# Fitting a helical minibinder to a SnoaL-like domain

The site on this target, a SnoaL-like domain-containing protein from Actinomycetes, mixes small and bulky nonpolar side chains with charged and polar groups. The chemical problem is to cover that uneven surface without leaving polar atoms buried and unpaired.

Target sequence: MTITDIPTELHFEVELFYARQQHLLDGGDIPGFTAAFTEDAVFAVRPAALLTGRQAIGEAMSGLVARFAADGITRHHWFGMRHLTHTADGALRVVYYAMVSHTAADGSVTREPSSVVVDELVRAGDGGLLVASRTITPDTVPG

Starting binder sequence: GKFTKEHAEYLRGTLPQFSPEEREEAERLAEKVENGEELTPEEEKRLFEFLYKFVEKYMSKFV

Co-folded model of the target and the binder:
Amino acid sequence: MTITDIPTELHFEVELFYARQQHLLDGGDIPGFTAAFTEDAVFAVRPAALLTGRQAIGEAMSGLVARFAADGITRHHWFGMRHLTHTADGALRVVYYAMVSHTAADGSVTREPSSVVVDELVRAGDGGLLVASRTITPDTVPG
Amino acid sequence: GKFTKEHAEYLRGTLPQFSPEEREEAERLAEKVENGEELTPEEEKRLFEFLYKFVEKYMSKFV
């Protein structure tokens, strides 16, 4: 495996994948968002939250989005600084930083502490990218 | 069973947020999963409840 040989084209493909997924989520299209995960995908927030399966991920996201919408809160996900490597089993490992801005109806803005996210991406049968696992480690979590 | 060592790891991650009584029970279930022991249906339900008790808290804050 050549750790430093990620083709520029693959970097762009990954960039477009994340942009699409985040616009779907922030726009409230939860079925579109969840379709980008494998059926048995793992979605975790360390140290204490673990969701398994596309259905569980979709249900959790639907509840979250509905609650923030009811509170009049606009959310944007800010992902950046993506570092790509190939895994030994042929997946694509993506390590990146994430923050979520919350804008209240009165215009006030808050942010949660940033997180480091590790995704494993795999190819679907049609060649498109899917998230097989997403593990979020908030900066406030020790270790 | 249905529960893996990864489930036990995340259950242990919840321990600081439980009451002493809940913590003791959650730790016992984590040990059974780590050891490959089968859980009763009531134990499975209880383990699921522990795993999901804080999902909304973490999701709303960091997702």

All structures and binding effects here are computed, so experiments could show something different. Each mutant is made from, and compared with, the best design so far, and every mutation is in the 63-residue binder.

## 1. E6Y, V55I, Y58M, F62A

With E6Y, V55I, Y58M and F62A, predicted binding is essentially unchanged. Removing the rings at 58 and 62 leaves only glancing contacts with target A48 and V45. The binder shifts, however, and its Y6 hydrogen-bonds to target E120 while its K5 forms a salt bridge with target D89. Gains may offset losses, and the starting design is retained.

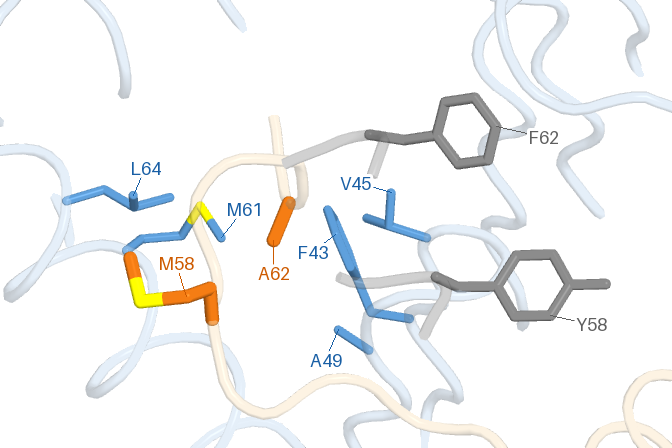
F62A and Y58M near target F43, V45 and A49, with the old binder laid onto the new pose, old side chains in gray, new ones in orange and target residues in blue. Dashes in these pictures mark polar contacts in a single prediction; the text counts only contacts that most of the models share.

## 2. Y52F, V55I, K61R, F62E

The mutant carrying Y52F, V55I, K61R and F62E ranks worse and is set aside. It has no reliable docked position. Binder F62 had rested against target V45 and P138, nonpolar neighbors that plausibly disfavor a carboxylate, but the four effects cannot be separated.

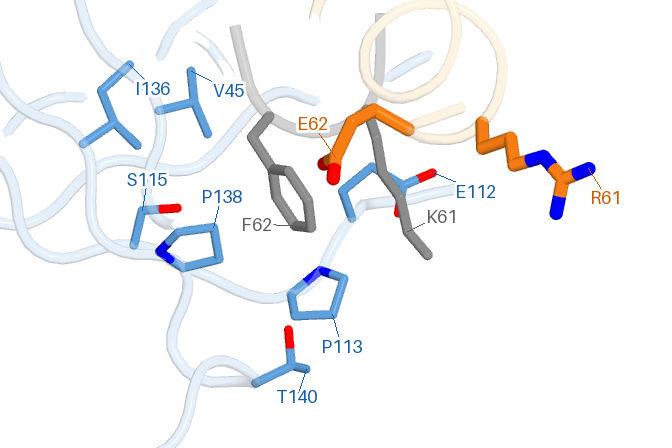
F62E and K61R, overlaid on the earlier pose, near target V45, E112 and P138.

## 3. G13V, V55A, M59L, K61P

Combining G13V, V55A, M59L and K61P makes predicted binding far stronger, and all four are carried forward. Binder V13 covers target P47 and A48, which glycine only grazed. Binder A55 still meets target A49, and binder L59 keeps target F43 and L51 while exchanging M61 for A49.

Near the binder's C-terminus, S60 and P61 gain backbone hydrogen bonds to target R75, and F62 gains one to target H77. Proline may hold this tail in a suitable shape. Binder H7 also gains a hydrogen bond to target T52, while binder Y58 loses much of its packing. No single mutation can be credited.

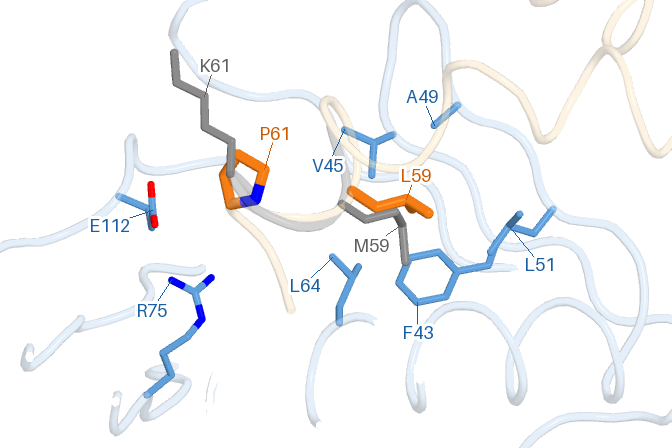
M59L and K61P with target F43, A49, L51, R75 and E112.

## 4. H7F

H7F greatly reduces predicted binding and is dropped. The histidine lay against target L50 and hydrogen-bonded to target T52. Phenylalanine cannot make that bond, which may be why the binder's placement becomes uncertain.

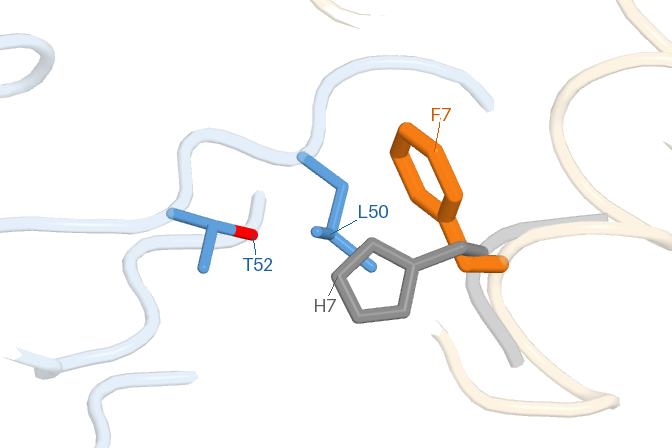
H7F, overlaid on the earlier pose, beside target L50 and T52.

## 5. F62T

With F62T, predicted affinity is much lower, so phenylalanine stays. Its ring contacted target V45, I136 and P138, whereas the mutant has no dependable pose. Small, polar threonine probably cannot fill that space. Alanine was tolerated in mutant 1, but alongside other mutations and in a shifted pose.

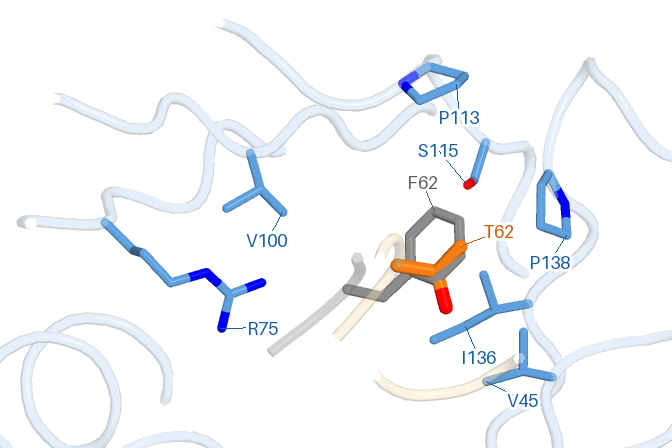
F62T among target V45, I136 and P138.

## 6. Y58S

Y58S weakens predicted binding and is not kept. Tyrosine lay against target A48, while serine only brushes target V45, A48 and A49. Even the ring's limited nonpolar contact seems useful, although serine's poor helix propensity could also contribute.

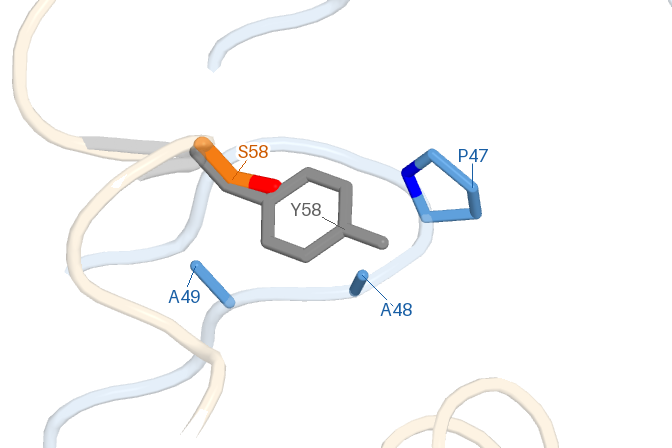
Y58S beside target P47, A48 and A49.

## 7. V63E

V63E ranks far worse and is discarded. The binder's terminal valine sat against target M61, L64 and F68, with a backbone hydrogen bond to target R75. No convincing pose remains, perhaps because stripping water from a carboxylate is costly among nonpolar side chains.

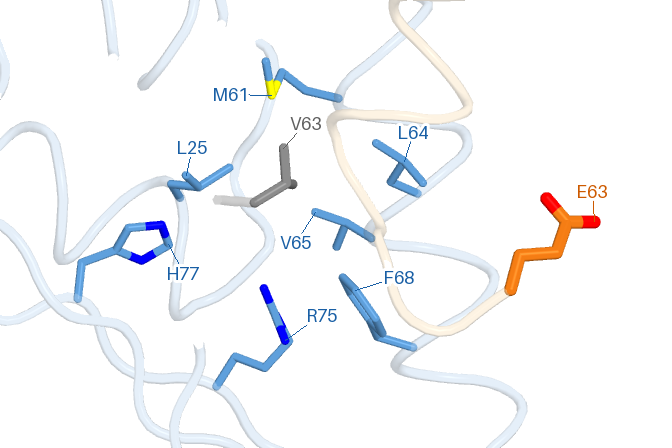
V63E, overlaid on the earlier pose, near target M61, L64, F68 and R75.

## 8. F62R

F62R makes predicted binding much weaker and is rejected. The mutant cannot be placed reliably. Arginine is large but flexible and charged, so size alone apparently cannot replace the ring against target V45, I136 and P138.

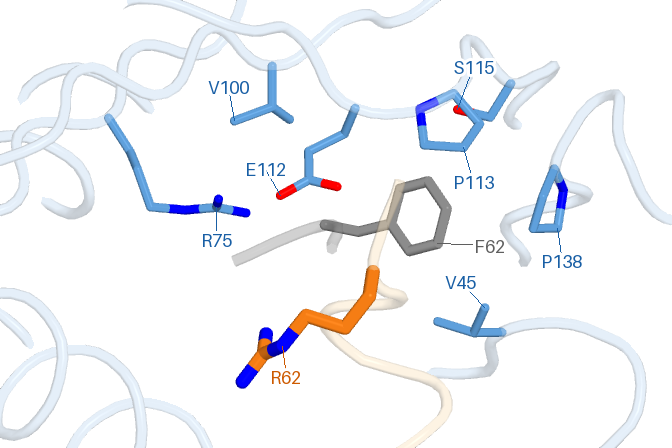
F62R, overlaid on the earlier pose, near target V45, R75 and P138.

## 9. E6A, L59G, P61R, F62L

Together, E6A, L59G, P61R and F62L sharply lower predicted affinity, and none is kept. Glycine removes the side chain that met target F43, A49 and L51, while the tail loses its proline and its aromatic ring. Any of these could explain the unresolved pose.

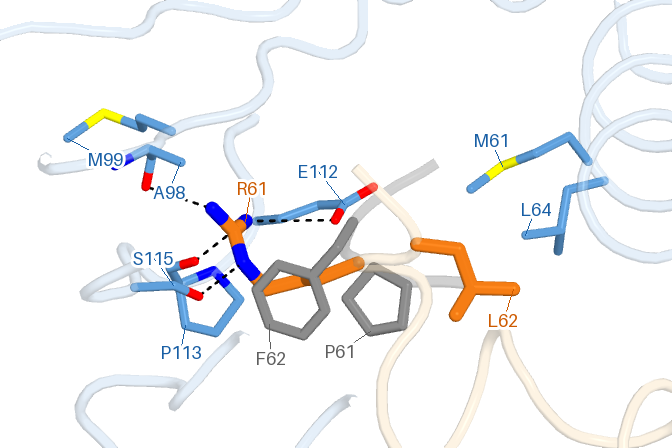
F62L and P61R with target M61, L64, E112 and P113.

## 10. Y10R, V13L, Y52T, E56K

The Y10R, V13L, Y52T and E56K mutant ranks far worse and is abandoned. Its contacts are uncertain. Binder Y10 had spread across target A44 and R46 through L50, and binder E56 had formed a salt bridge with target R67. Both positions become positive near target arginines, so repulsion is one possible cause.

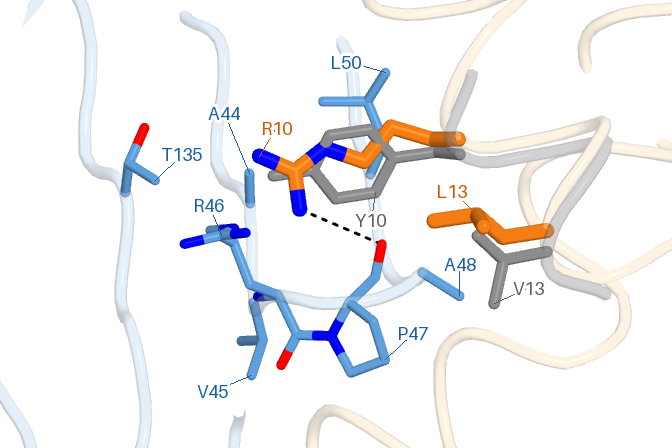
Y10R and V13L with target A44, R46, P47 and A48.

## 11. V63K

With V63K, predicted binding is greatly reduced, and valine is retained. As with glutamate, no trustworthy pose emerges. The patch formed by target M61, L64 and F68 appears to disfavor either charge.

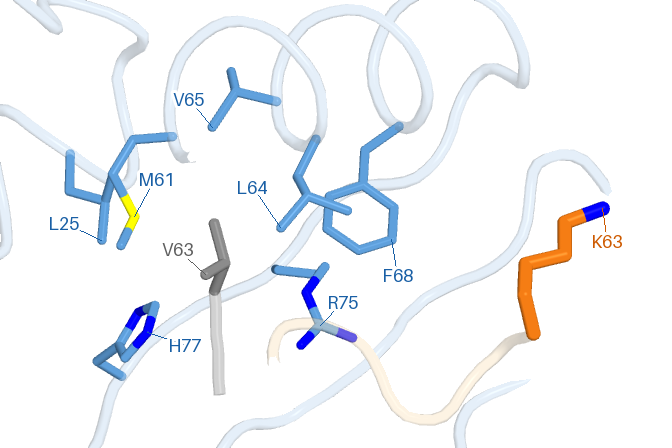
V63K, overlaid on the earlier pose, near target M61, L64 and F68.

## 12. E6T, L59A, F62L, V63A

E6T, L59A, F62L and V63A give far weaker predicted binding and are not adopted. The nonpolar side chains facing target F43, V45 and M61 all shrink at once. Underfilling may explain the lack of a settled pose, though no mutation is isolated.

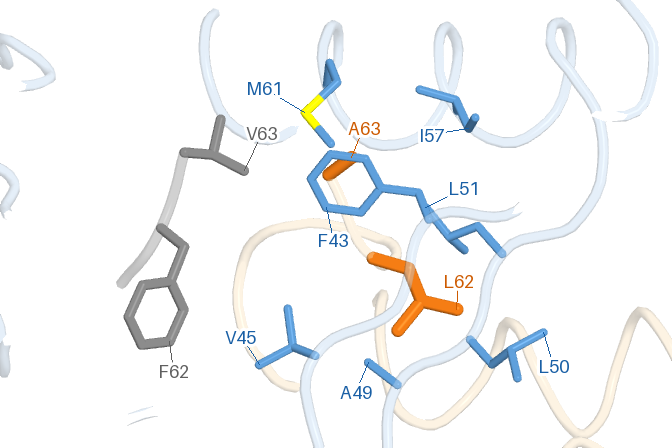
F62L and V63A, overlaid on the earlier pose, with target F43, V45, L51 and M61.

## 13. E56Q

E56Q leaves predicted affinity much lower, so glutamate stays. It had leaned on target L64 and paired with target R67. Glutamine has nearly the same shape but no charge, and the loss of a clear pose suggests that the salt bridge matters.

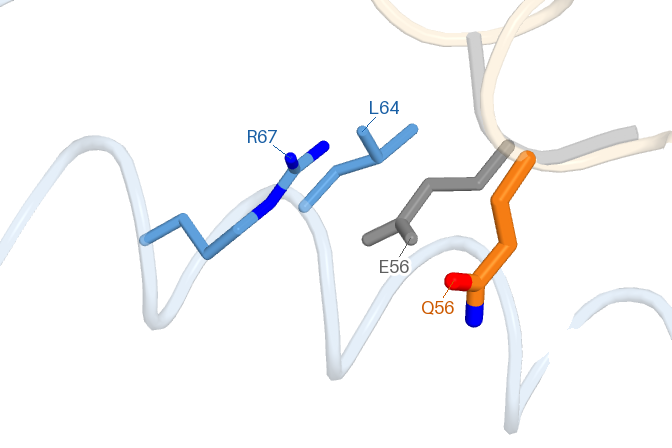
E56Q beside target L64 and R67.

## 14. L59V

L59V ranks far worse and is dropped. Leucine reached target F43, A49 and L51, while the mutant docks ambiguously. Valine is shorter than leucine or the original methionine and less suited to a helix, so hydrophobicity alone seems insufficient.

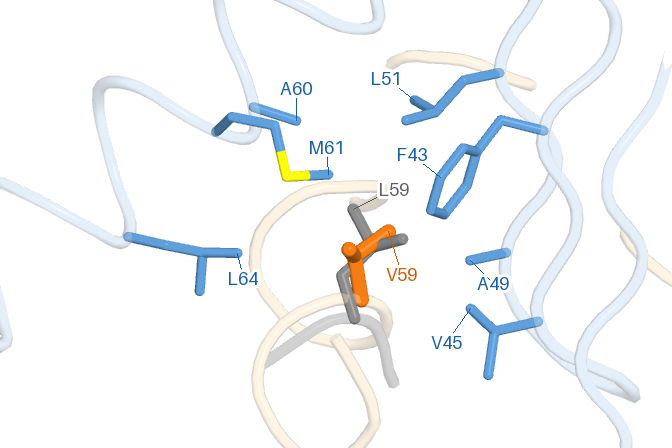
L59V among target F43, A49 and L51.

## 15. Y10W, F48Y, E56F, F62I

With Y10W, F48Y, E56F and F62I, predicted binding is severely reduced, and the set is discarded. The new contacts cannot be assigned. Losing the salt bridge to target R67 could be enough, so this says little about tryptophan at binder position 10.

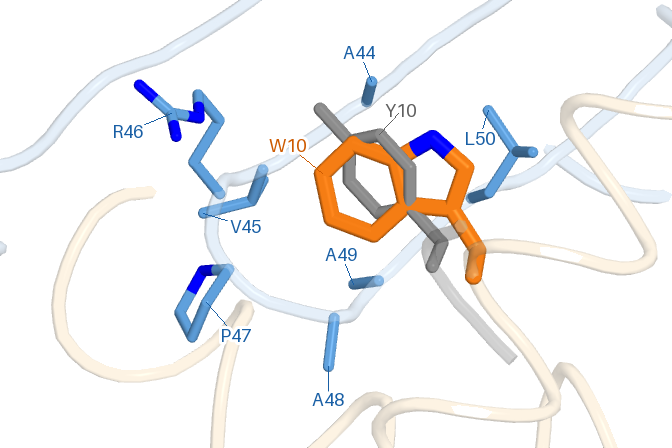
Y10W beside the target stretch from A44 to L50.

## 16. T14I

T14I improves predicted binding and joins the best design so far. Both side chains contact target A48, but isoleucine offers its methyl group a wholly nonpolar partner, probably a better match. Binder Y52 also gains a hydrogen bond to the backbone of target A60.

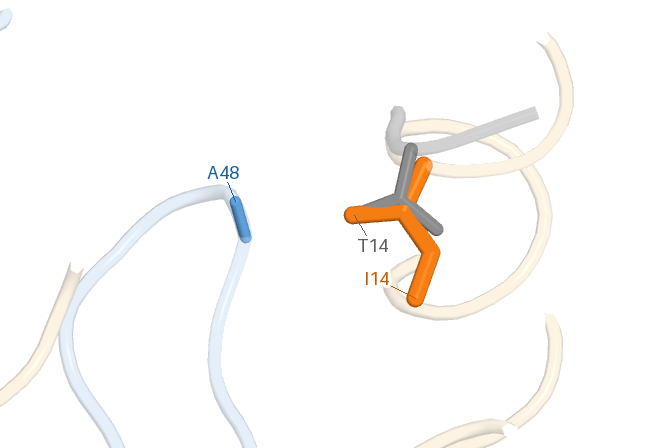
T14I next to target A48.

## 17. A30L

A30L raises predicted affinity and is kept. Neither residue at this position, in the binder's second helix, makes a persistent target contact. Elsewhere, binder Y52 leaves target A60 and hydrogen-bonds to the backbone of target T52. The contacts do not clearly explain the gain, although better packing within the binder is possible.

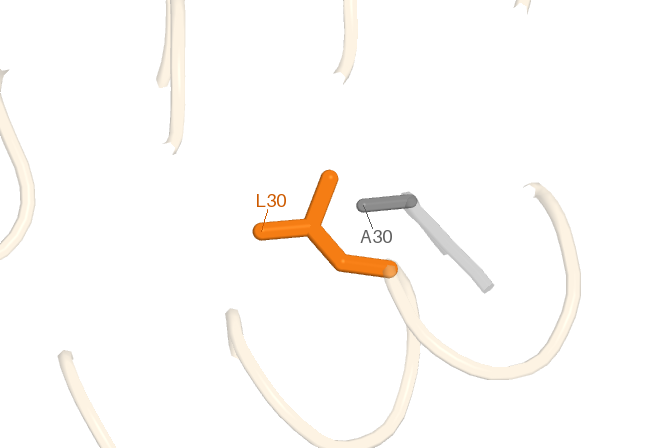
A30L, with no target residue close enough to be drawn.

## What this target wants from a binder

The best design overall is mutant 17, carrying G13V, T14I, A30L, V55A, M59L and K61P. It ranks far better than the start, and its interface is predicted with confidence.

Final binder sequence: GKFTKEHAEYLRVILPQFSPEEREEAERLLEKVENGEELTPEEEKRLFEFLYKFAEKYLSPFV

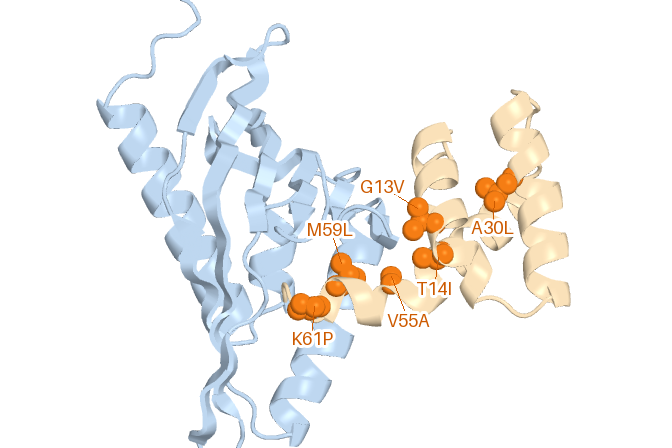
The final complex, with the target in pale blue, the binder in pale orange and side chains that differ from the start as orange spheres.

The predictions favor nonpolar cover for target P47 and A48, supplied by binder Y10, V13 and I14, with Y58 helping from the third helix. They also favor leucine at 59 against target F43, A49 and L51, phenylalanine at 62 against target V45, I136 and P138, and a nonpolar residue such as valine at 63 against target M61 and L64.

Around this packing, the preferred polar features are a hydrogen-bonding side chain at 7 for target T52, a negative charge at 56 for target R67, and a tail whose backbone reaches target R75 and H77, possibly aided by proline at 61. In this pose, the predictions argue against charges at 62 or 63, smaller side chains at 58, 59 or 62, and removal of the partners for target T52 and R67.